Q: A methionine sits on a strand at the centre of this site, with an aspartate beside it. The target is a bacterial pyridoxamine 5'-phosphate oxidase N-terminal domain-containing protein: MNLKDYFENNKGRGILATADKEGKVDVAVFSRPHIMDEETIAFIMPDRLTHHNLQSNNHAAYLFMEDGPEYKGVRLFLSKFREEKDTELLHSIRRRRYSSKEETEEEPRFLVFFKVDKILPLIGAGDK

The starting binder is an antibody Fv: VH: QVELVQSGAEVKKPGESLKISCKGSGYSFWSYNIGWVRQAPGKGLEWMGIIILSFDFIRYSPSFQGQVTISADKSISTAYLQWSSLKASDTAMYYCARYTFLAKSANLDYWGQGTLVTVSS VL: DIALTQPASVSGSPGQSITISCTGTSSDVEYINYISWYQQHPGKAPKLMIYEVSKRLSGVSNRFSGSKSGNTASLTISGLQAEDEADYYCSSFIFKDAIEVFGGGTKLTVL

Computed backbone of the complex, before any changes:
């Protein structure tokens, strides 16, 4: 699957699932990922529970549900491998995606990079 | 086959404009980023900048900021490097190369064949 | 500013081992953890050989190995062969500034 084309051509809603080191799970609403290459994506996130979980457990899953009645979408299985704070790339993404009003809100943000380990359809049999 | 094919050699005079191209094939062009690297005759590699295609963002080396323009055209899978007014010191080989993540960092895994630009009075 | 310093040249005889150094500034050594090495034969484009200090790209001979110590990364070529005669560049992508830094390059001569 070409993730860049997929997310360019499909509207929907996404959820990022994370867990702590003991496996206690959390889910949060996340917009579509930033595609870095065919196997690499990034999310911008504040320093909240999602980010906290990723400090002790690098595994995540991104569920994306396409708009429409047919329950179509994808599940991305992810491994965090890098994160950056206060970088030119992060600042550039924020300037392009958010208004000047939103840019004055200075909550710490992180650009978090993931390898895409596996892609499954939203509904369908997954390998164990 | 991943391939980056660059436009042919150019012979120009000082003050002329130039736009050279780098066409990607055999992969999803818009999923990756493109770097431009200069090599003056007998000299080392100099990084000029990156275009991050997924964000429509361009970062230039401080040494080349304001000297060149980097751009791309998604419809033909092509990146560009452009001068509005060439100088004799712009005489060099110019490479495009594809960024990919190998392990934890970004790397230039595939390179174009290069475009020789000669600027002479 | 971050800079990568390489010797201008290195030479060796067939069958010997040689090492090319790539030394960063002492102020921030984190970028040394992500050094890549490129080989460039005359008239050819550079070719990625090693990434993340010591990981060989698929198809690269195990005669090429990478290592680091402190602020210095090293490329070692064992069993030197005539076709190893080329220019070698280290580099690192600096995420904080979104820039790539290349070393000055090292010309390897096989005697």
């Amino acid at each position: 699957m070409n993730l860049k084309d997929y997310f360019e051509n499909n509207k929907g809603r996404g959820i990022l699932a994370t867990a702590d080191k003991e496996g206690k799970v959390d889910v949060a609403v996340f917009s579509r990922p930033h595609i870095m290459d065919e196997e690499t994506i990034a999310f911008i996130m504040p320093d909240r529970l999602t980010h906290h979980n990723l400090q002790s457990n690098n595994h995540a899953a991104y569920l994306f549900m396409e708009d429409g009645p047919e329950y179509k979408g994808v599940r991305l299985f992810l491994s965090k491998f890098r994160e950056e704070k206060d970088t030119e790339l992060l600042h550039s993404i924020r300037r392009r995606r958010y208004s000047s009003k939103e840019e004055t809100e200075e909550e710490p943000r992180f650009l978090v990079f993931f390898k895409v380990d596996k892609i499954l359809p939203l509904i369908g049999a997954g390998d164990k | 086959q991943v391939e980056l094919v660059q436009s042919g050699a150019e012979v120009k005079k000082p003050g002329e404009s130039l736009k050279i191209s780098c066409k990607g094939s055999g992969y999803s062009f818009w999923s990756y980023n493109i770097g431009w690297v200069r090599q003056a005759p007998g000299k080392g590699l100099e990084w000029m900048g990156i275009i991050i295609l997924s964000f429509d963002f361009i970062r230039y080396s401080p040494s080349f900021q304001g000297q060149v323009t980097i751009s791309a055209d998604k419809s033909i899978s092509t990146a560009y490097l452009q001068w509005s007014s060439l100088k004799a010191s712009d005489t060099a080989m110019y490479y495009c190369a594809r960024y990919t993540f190998l392990a934890k960092s970004a790397n230039l895994d595939y390179w174009g064949q290069g475009t020789l630009v000669t600027v002479s009075s | 500013d971050i800079a990568l310093t390489q010797p201008a040249s290195v030479s060796g005889s067939p069958g010997q081992s040689i090492t090319i150094s790539c030394t960063g500034t002492s102020s921030d050594v984190e970028y040394i953890n992500y050094i890549s090495w490129y080989q460039q034969h005359p008239g050819k484009a550079p070719k990625l050989m090693i990434y993340e200090v010591s990981k060989r790209l698929s198809g690269v001979s195990n005669r090429f190995s990478g290592s680091k110590s402190g602020n210095t990364a090293s490329l070692t070529i064992s069993g030197l062969q005539a076709e190893d005669e080329a220019d070698y560049y280290c580099s690192s992508f600096i995420f904080k500034d979104a820039i790539e830094v290349f070393g000055g390059g090292t010309k390897l001569t096989v005697l």

How do they meet?

A: VH covers target M36 and D37, the adjoining acidic loop and a helix bearing L89, while VL lies near target R82 and E88. Every structure and effect on binding described here comes from calculation rather than measurement. Numbering is sequential along each chain, and binder residues carry VH or VL, so the rest belong to the target.

Q: What do VH N33A and VH I52L do together?

A: The pair is predicted to be neutral, so the start remains the current lead. In CDR-H1, alanine gives up the asparagine's faint contact with target M36. In CDR-H2, leucine rests on L89 as isoleucine does. Elsewhere, contacts with K4 and D5 appear, while VH F101 loses F81 and F113.

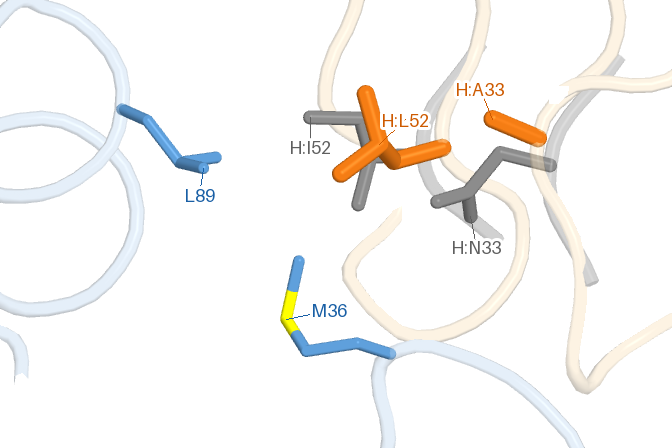
VH N33A and VH I52L with target M36 and L89, showing old side chains in gray, new ones in orange and target residues in blue. Each close-up shows one of several predicted models, with close polar atoms joined by dashes; the discussion ignores those that don't recur across predictions.

Q: How about VH F57R with VH K104V?

A: This candidate is predicted to be strongly deleterious. The CDR-H2 phenylalanine lies against target L89, S92 and R96, and the CDR-H3 lysine touches F81 while its backbone bonds to R82. The mutant cannot be placed reliably, so its contacts are unknown, and neither mutation can be singled out.

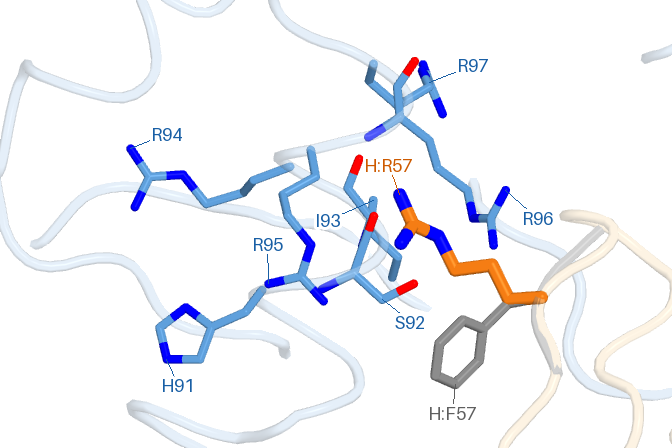
VH F57R, laid onto the earlier design's pose, beside target H91 through R97.

Q: And VH A106F?

A: It is predicted to be strongly beneficial and becomes the current lead. The alanine in CDR-H3 has no lasting contact with the target, whereas phenylalanine reaches M36. Aromatic rings sit well against methionine, so the gain probably comes from burying more of that nonpolar side chain.

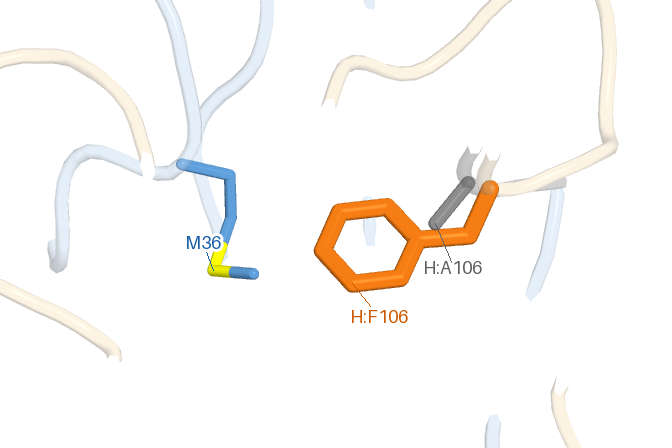
VH A106F with target M36.

Q: What happens when VH I52L alone is added?

A: The mutation is predicted to be beneficial and is carried forward. Both side chains touch target L89, so the contacts do not explain the gain. Leucine branches farther from the backbone and may fit the helix better in this background, although the earlier pair containing it shows no advantage.

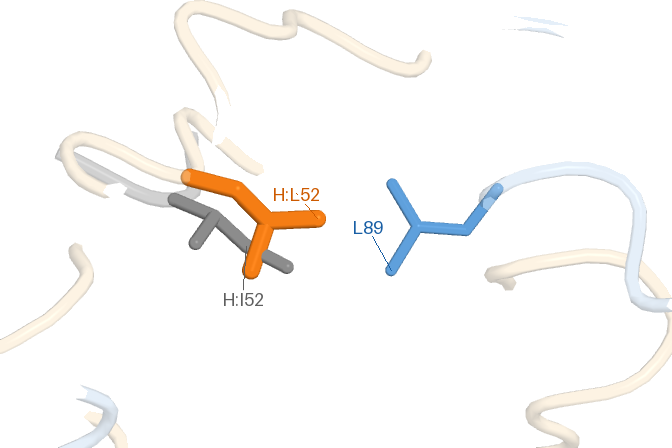
VH I52L with target L89.

Q: And VH N33A on top of that?

A: That is predicted to be neutral, and the current lead stands. Here the asparagine hydrogen-bonds to the backbone of target M36. Alanine makes no stable contact, and VH L52 also slips off L89. The bond may be worth little more than the interactions with water it replaces.

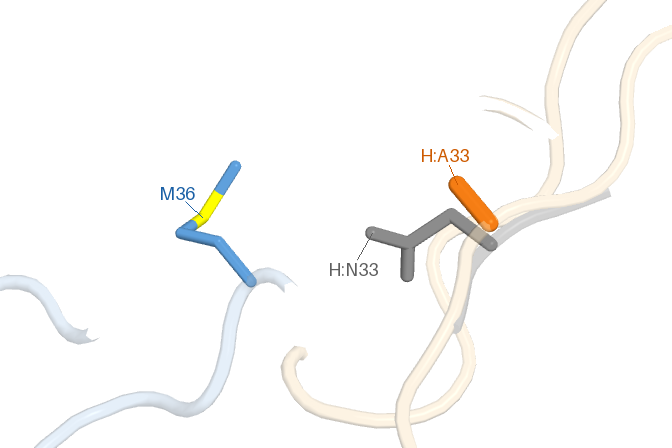
VH N33A beside target M36.

Q: What does VH F55L do?

A: It is predicted to be deleterious. This CDR-H2 ring nestles among target H34, M36, L89 and I93, spanning strand and helix, with a backbone bond to R96. Leucine keeps only H34 and I93, and VH F106 loses M36 too. The smaller side chain seems to underfill the space.

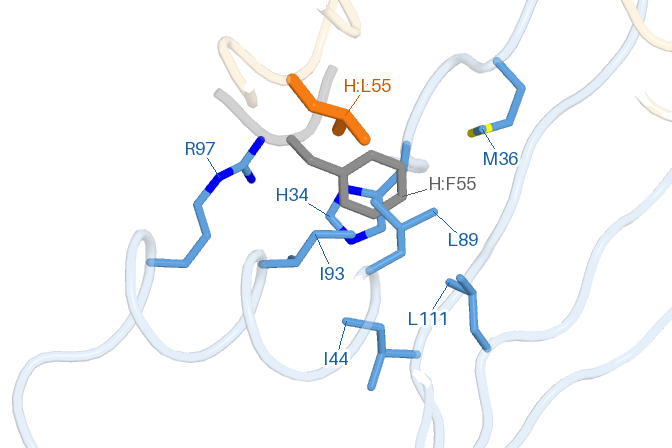
VH F55L among target H34, M36, L89 and I93.

Q: How does VH S31L fare?

A: This CDR-H1 mutation is predicted to be deleterious. The backbone bond to target D37 survives, but serine's hydrogen bond to N2 gives way to leucine lying against N2, K4 and E38. VH S28 also loses its bonds to N2 and E38. A bulky nonpolar group probably disturbs this polar patch.

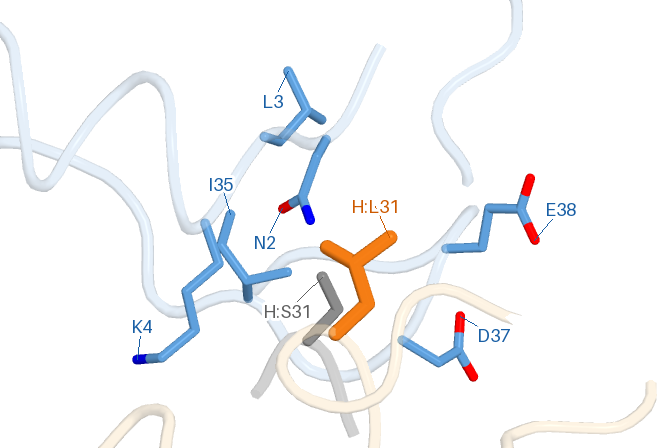
VH S31L with target N2, K4, D37 and E38.

Q: What about VL F95Y together with VL K96Q?

A: The combination is predicted to be strongly deleterious. In CDR-L3, phenylalanine contacts target R82, E84 and F113, and tyrosine loses F113. Glutamine preserves the lysine's backbone bond to E88. Farther away, VH F106 loses M36 and VH W30 loses its bond to D5. Poorer nonpolar packing may contribute, but the cost cannot be assigned to either mutation.

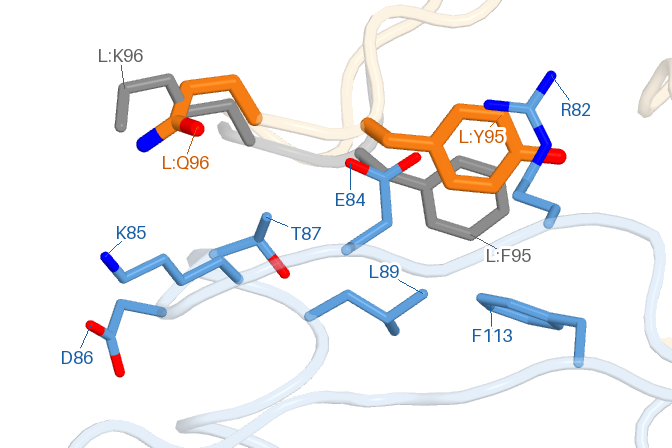
VL F95Y and VL K96Q near target R82, E84 and F113.

Q: What is the effect of VH F57D?

A: Aspartate is predicted to be deleterious here. It hydrogen-bonds to target S92 and forms a salt bridge with R96, but the ring's packing against L89 goes, as does the VH F55 backbone bond to R96. VH R59 pairs with E88 while nearing the like charge of R95. The new polar contacts apparently cannot repay the lost cover over the helix.

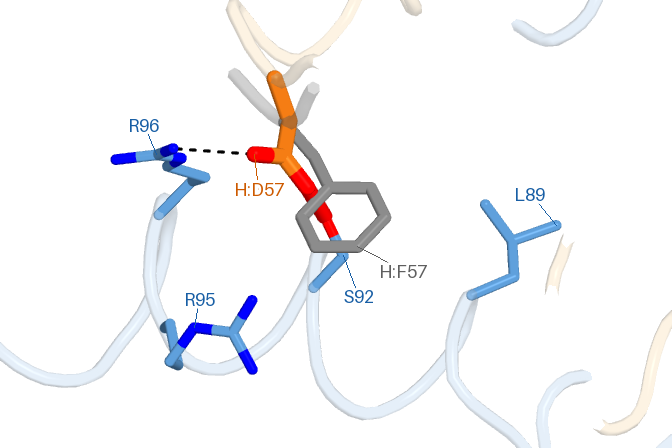
VH F57D with target L89, S92, R95 and R96.

Q: And VH Y32L?

A: The candidate is predicted to be neutral and is not kept. The CDR-H1 tyrosine lies over target D37 and E38, while leucine merely grazes K4, and nearby hydrogen bonds disappear. New packing of VH F57 against E88 and VH T100 against D37 may compensate.

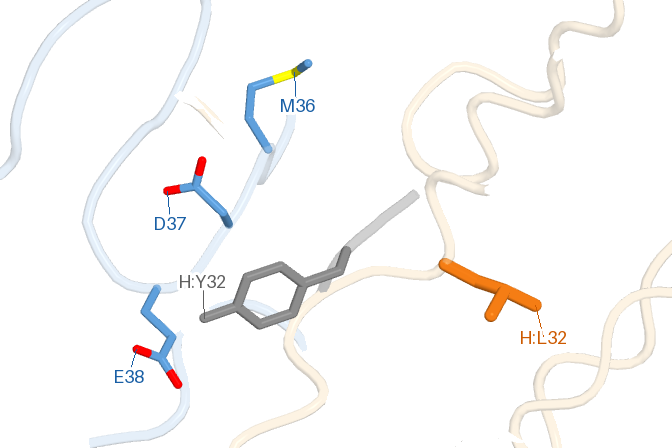
VH Y32L with target M36, D37 and E38.

Q: What comes of VH S28D?

A: It too is predicted to be neutral, leaving the current lead unchanged. Aspartate retains this CDR-H1 serine's hydrogen bonds to target N2 and E38, though it sits near the negative charges of D5 and E38 and neighbouring bonds are lost. Water may soften the repulsion.

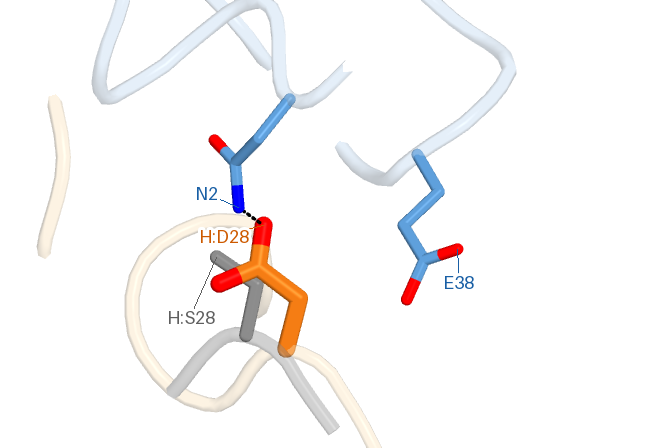
VH S28D beside target N2 and E38.

Q: How does VL K96L compare?

A: This mutation is predicted to be strongly deleterious. Lysine and leucine make the same backbone bond to target E88, so the local contacts offer no explanation, although VH F106 loses M36. Positive charge may matter near the acidic E84, D86 and E88, an inference that also fits the candidate containing VL K96Q.

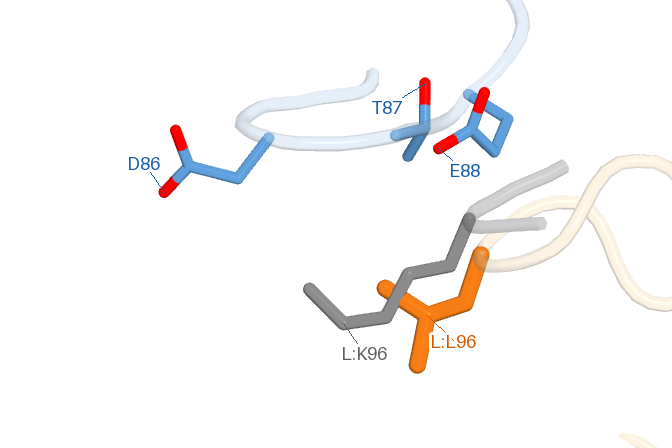
VL K96L with target D86, T87 and E88.

Q: What about VH F55Y?

A: Tyrosine is predicted to be deleterious. Of the phenylalanine's partners it retains only target H34, and VH S54 stops packing against I35. The added hydroxyl probably suits this largely nonpolar space poorly. Taken with the leucine result, that suggests both shape and polarity matter.

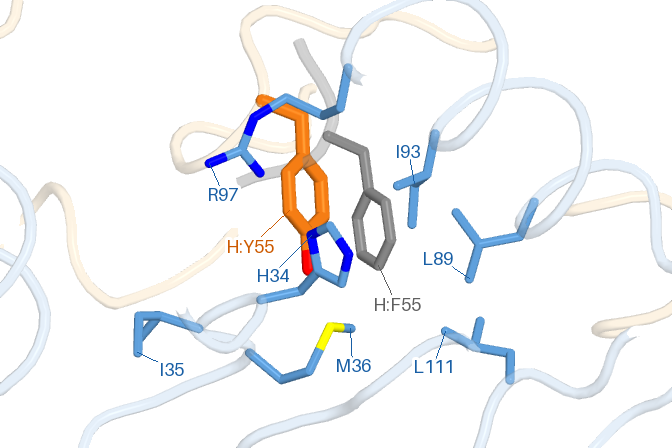
VH F55Y among target H34, I35, M36, L89 and I93.

Q: What happens with VH N33A plus VH T100K?

A: Together they are predicted to be beneficial, and both enter the current lead. In CDR-H3, threonine's hydrogen bond to target D37 becomes lysine's salt bridges with D37 and E39. Alanine trades the bond to the M36 backbone for a light touch. Since VH N33A alone is neutral in the same background, the gain likely comes from matching lysine to the acidic patch.

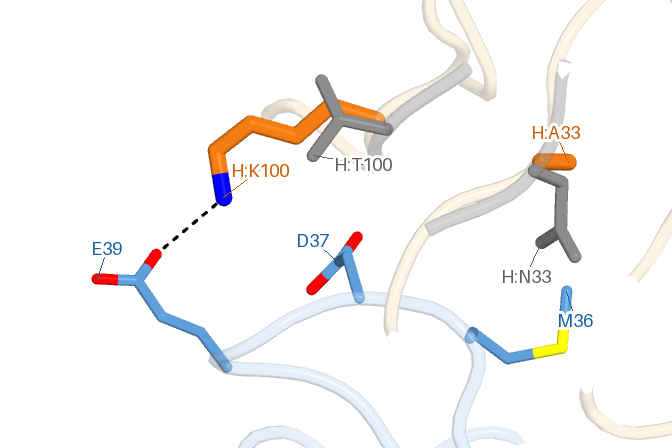
VH T100K and VH N33A with target M36, D37 and E39.

Q: And VH Y32R with VH F55L?

A: This pair is predicted to be deleterious. Arginine stays against target D37 and E38, replacing tyrosine's hydrogen bond to E38 with a salt bridge. Leucine keeps H34 and picks up L89 but loses M36 and I93. Its earlier showing makes VH F55L the likelier cause, while the arginine's own effect is unresolved.

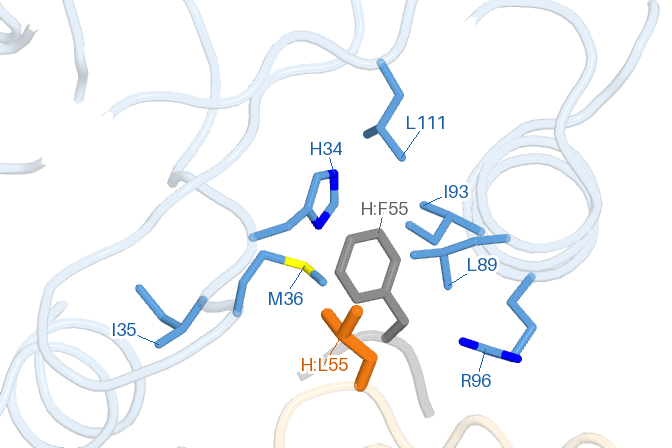
VH F55L with target H34, M36, L89, I93 and R96.

Q: What does VH F101L do?

A: It is predicted to be strongly deleterious. This CDR-H3 ring fits among target M36, T40, F81 and F113. Leucine holds the backbone bond to D37 but no longer reaches F81, and VH K100 loses its salt bridge with D37. The ring may both fill the hollow and position its neighbour.

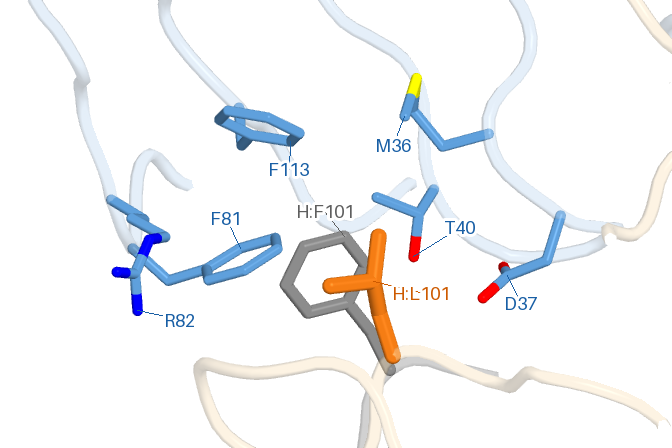
VH F101L among target M36, D37, T40, F81 and F113.

Q: How about VH W30S?

A: The change is predicted to be neutral and is not adopted. The CDR-H1 tryptophan leans on target K4, whereas serine only brushes K4 and D5, and VH K74 comes near the like charge of K4. Despite its size, the tryptophan appears to contribute little.

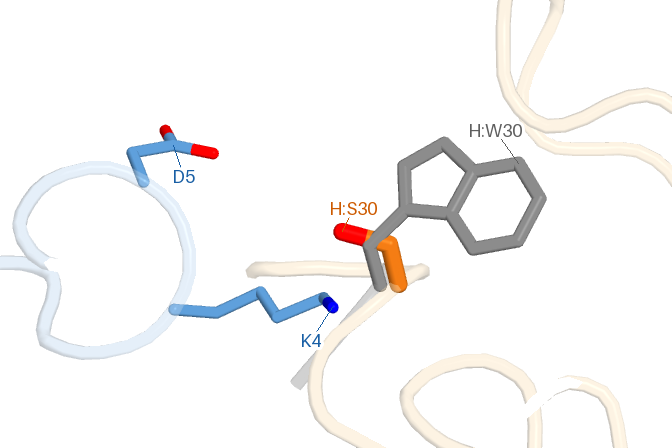
VH W30S beside target K4 and D5.

Q: Which candidate is best overall?

A: The one carrying VH N33A, VH I52L, VH T100K and VH A106F. That set is predicted to be strongly beneficial relative to the start, with a confidently modelled interface: VH: QVELVQSGAEVKKPGESLKISCKGSGYSFWSYAIGWVRQAPGKGLEWMGIILLSFDFIRYSPSFQGQVTISADKSISTAYLQWSSLKASDTAMYYCARYKFLAKSFNLDYWGQGTLVTVSS VL: DIALTQPASVSGSPGQSITISCTGTSSDVEYINYISWYQQHPGKAPKLMIYEVSKRLSGVSNRFSGSKSGNTASLTISGLQAEDEADYYCSSFIFKDAIEVFGGGTKLTVL

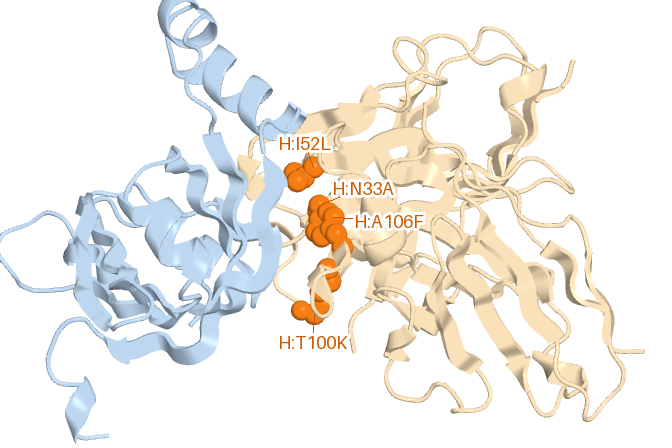
The whole final complex, with the target in pale blue, the binder in pale orange and side chains that differ from the start as orange spheres.

Q: So what does this target want from a binder?

A: The predictions favor phenylalanines around target M36: VH F55 reaching toward the helix, VH F101 toward F81 and F113, and VH F106 on the methionine itself. Along the helix near L89, they prefer nonpolar cover from VH L52 and VH F57. They also favor lysine at VH 100 facing D37 and E39, a small polar residue at VH 31, and keeping VL F95 and VL K96 together.

VH 28, 30, 32 and 33 tolerate the single replacements examined. The changes to avoid, by these predictions, are shrinking VH F55 or VH F101 to leucine, adding a hydroxyl to VH F55, putting charge at VH 57, and placing leucine at VH 31 or VL 96.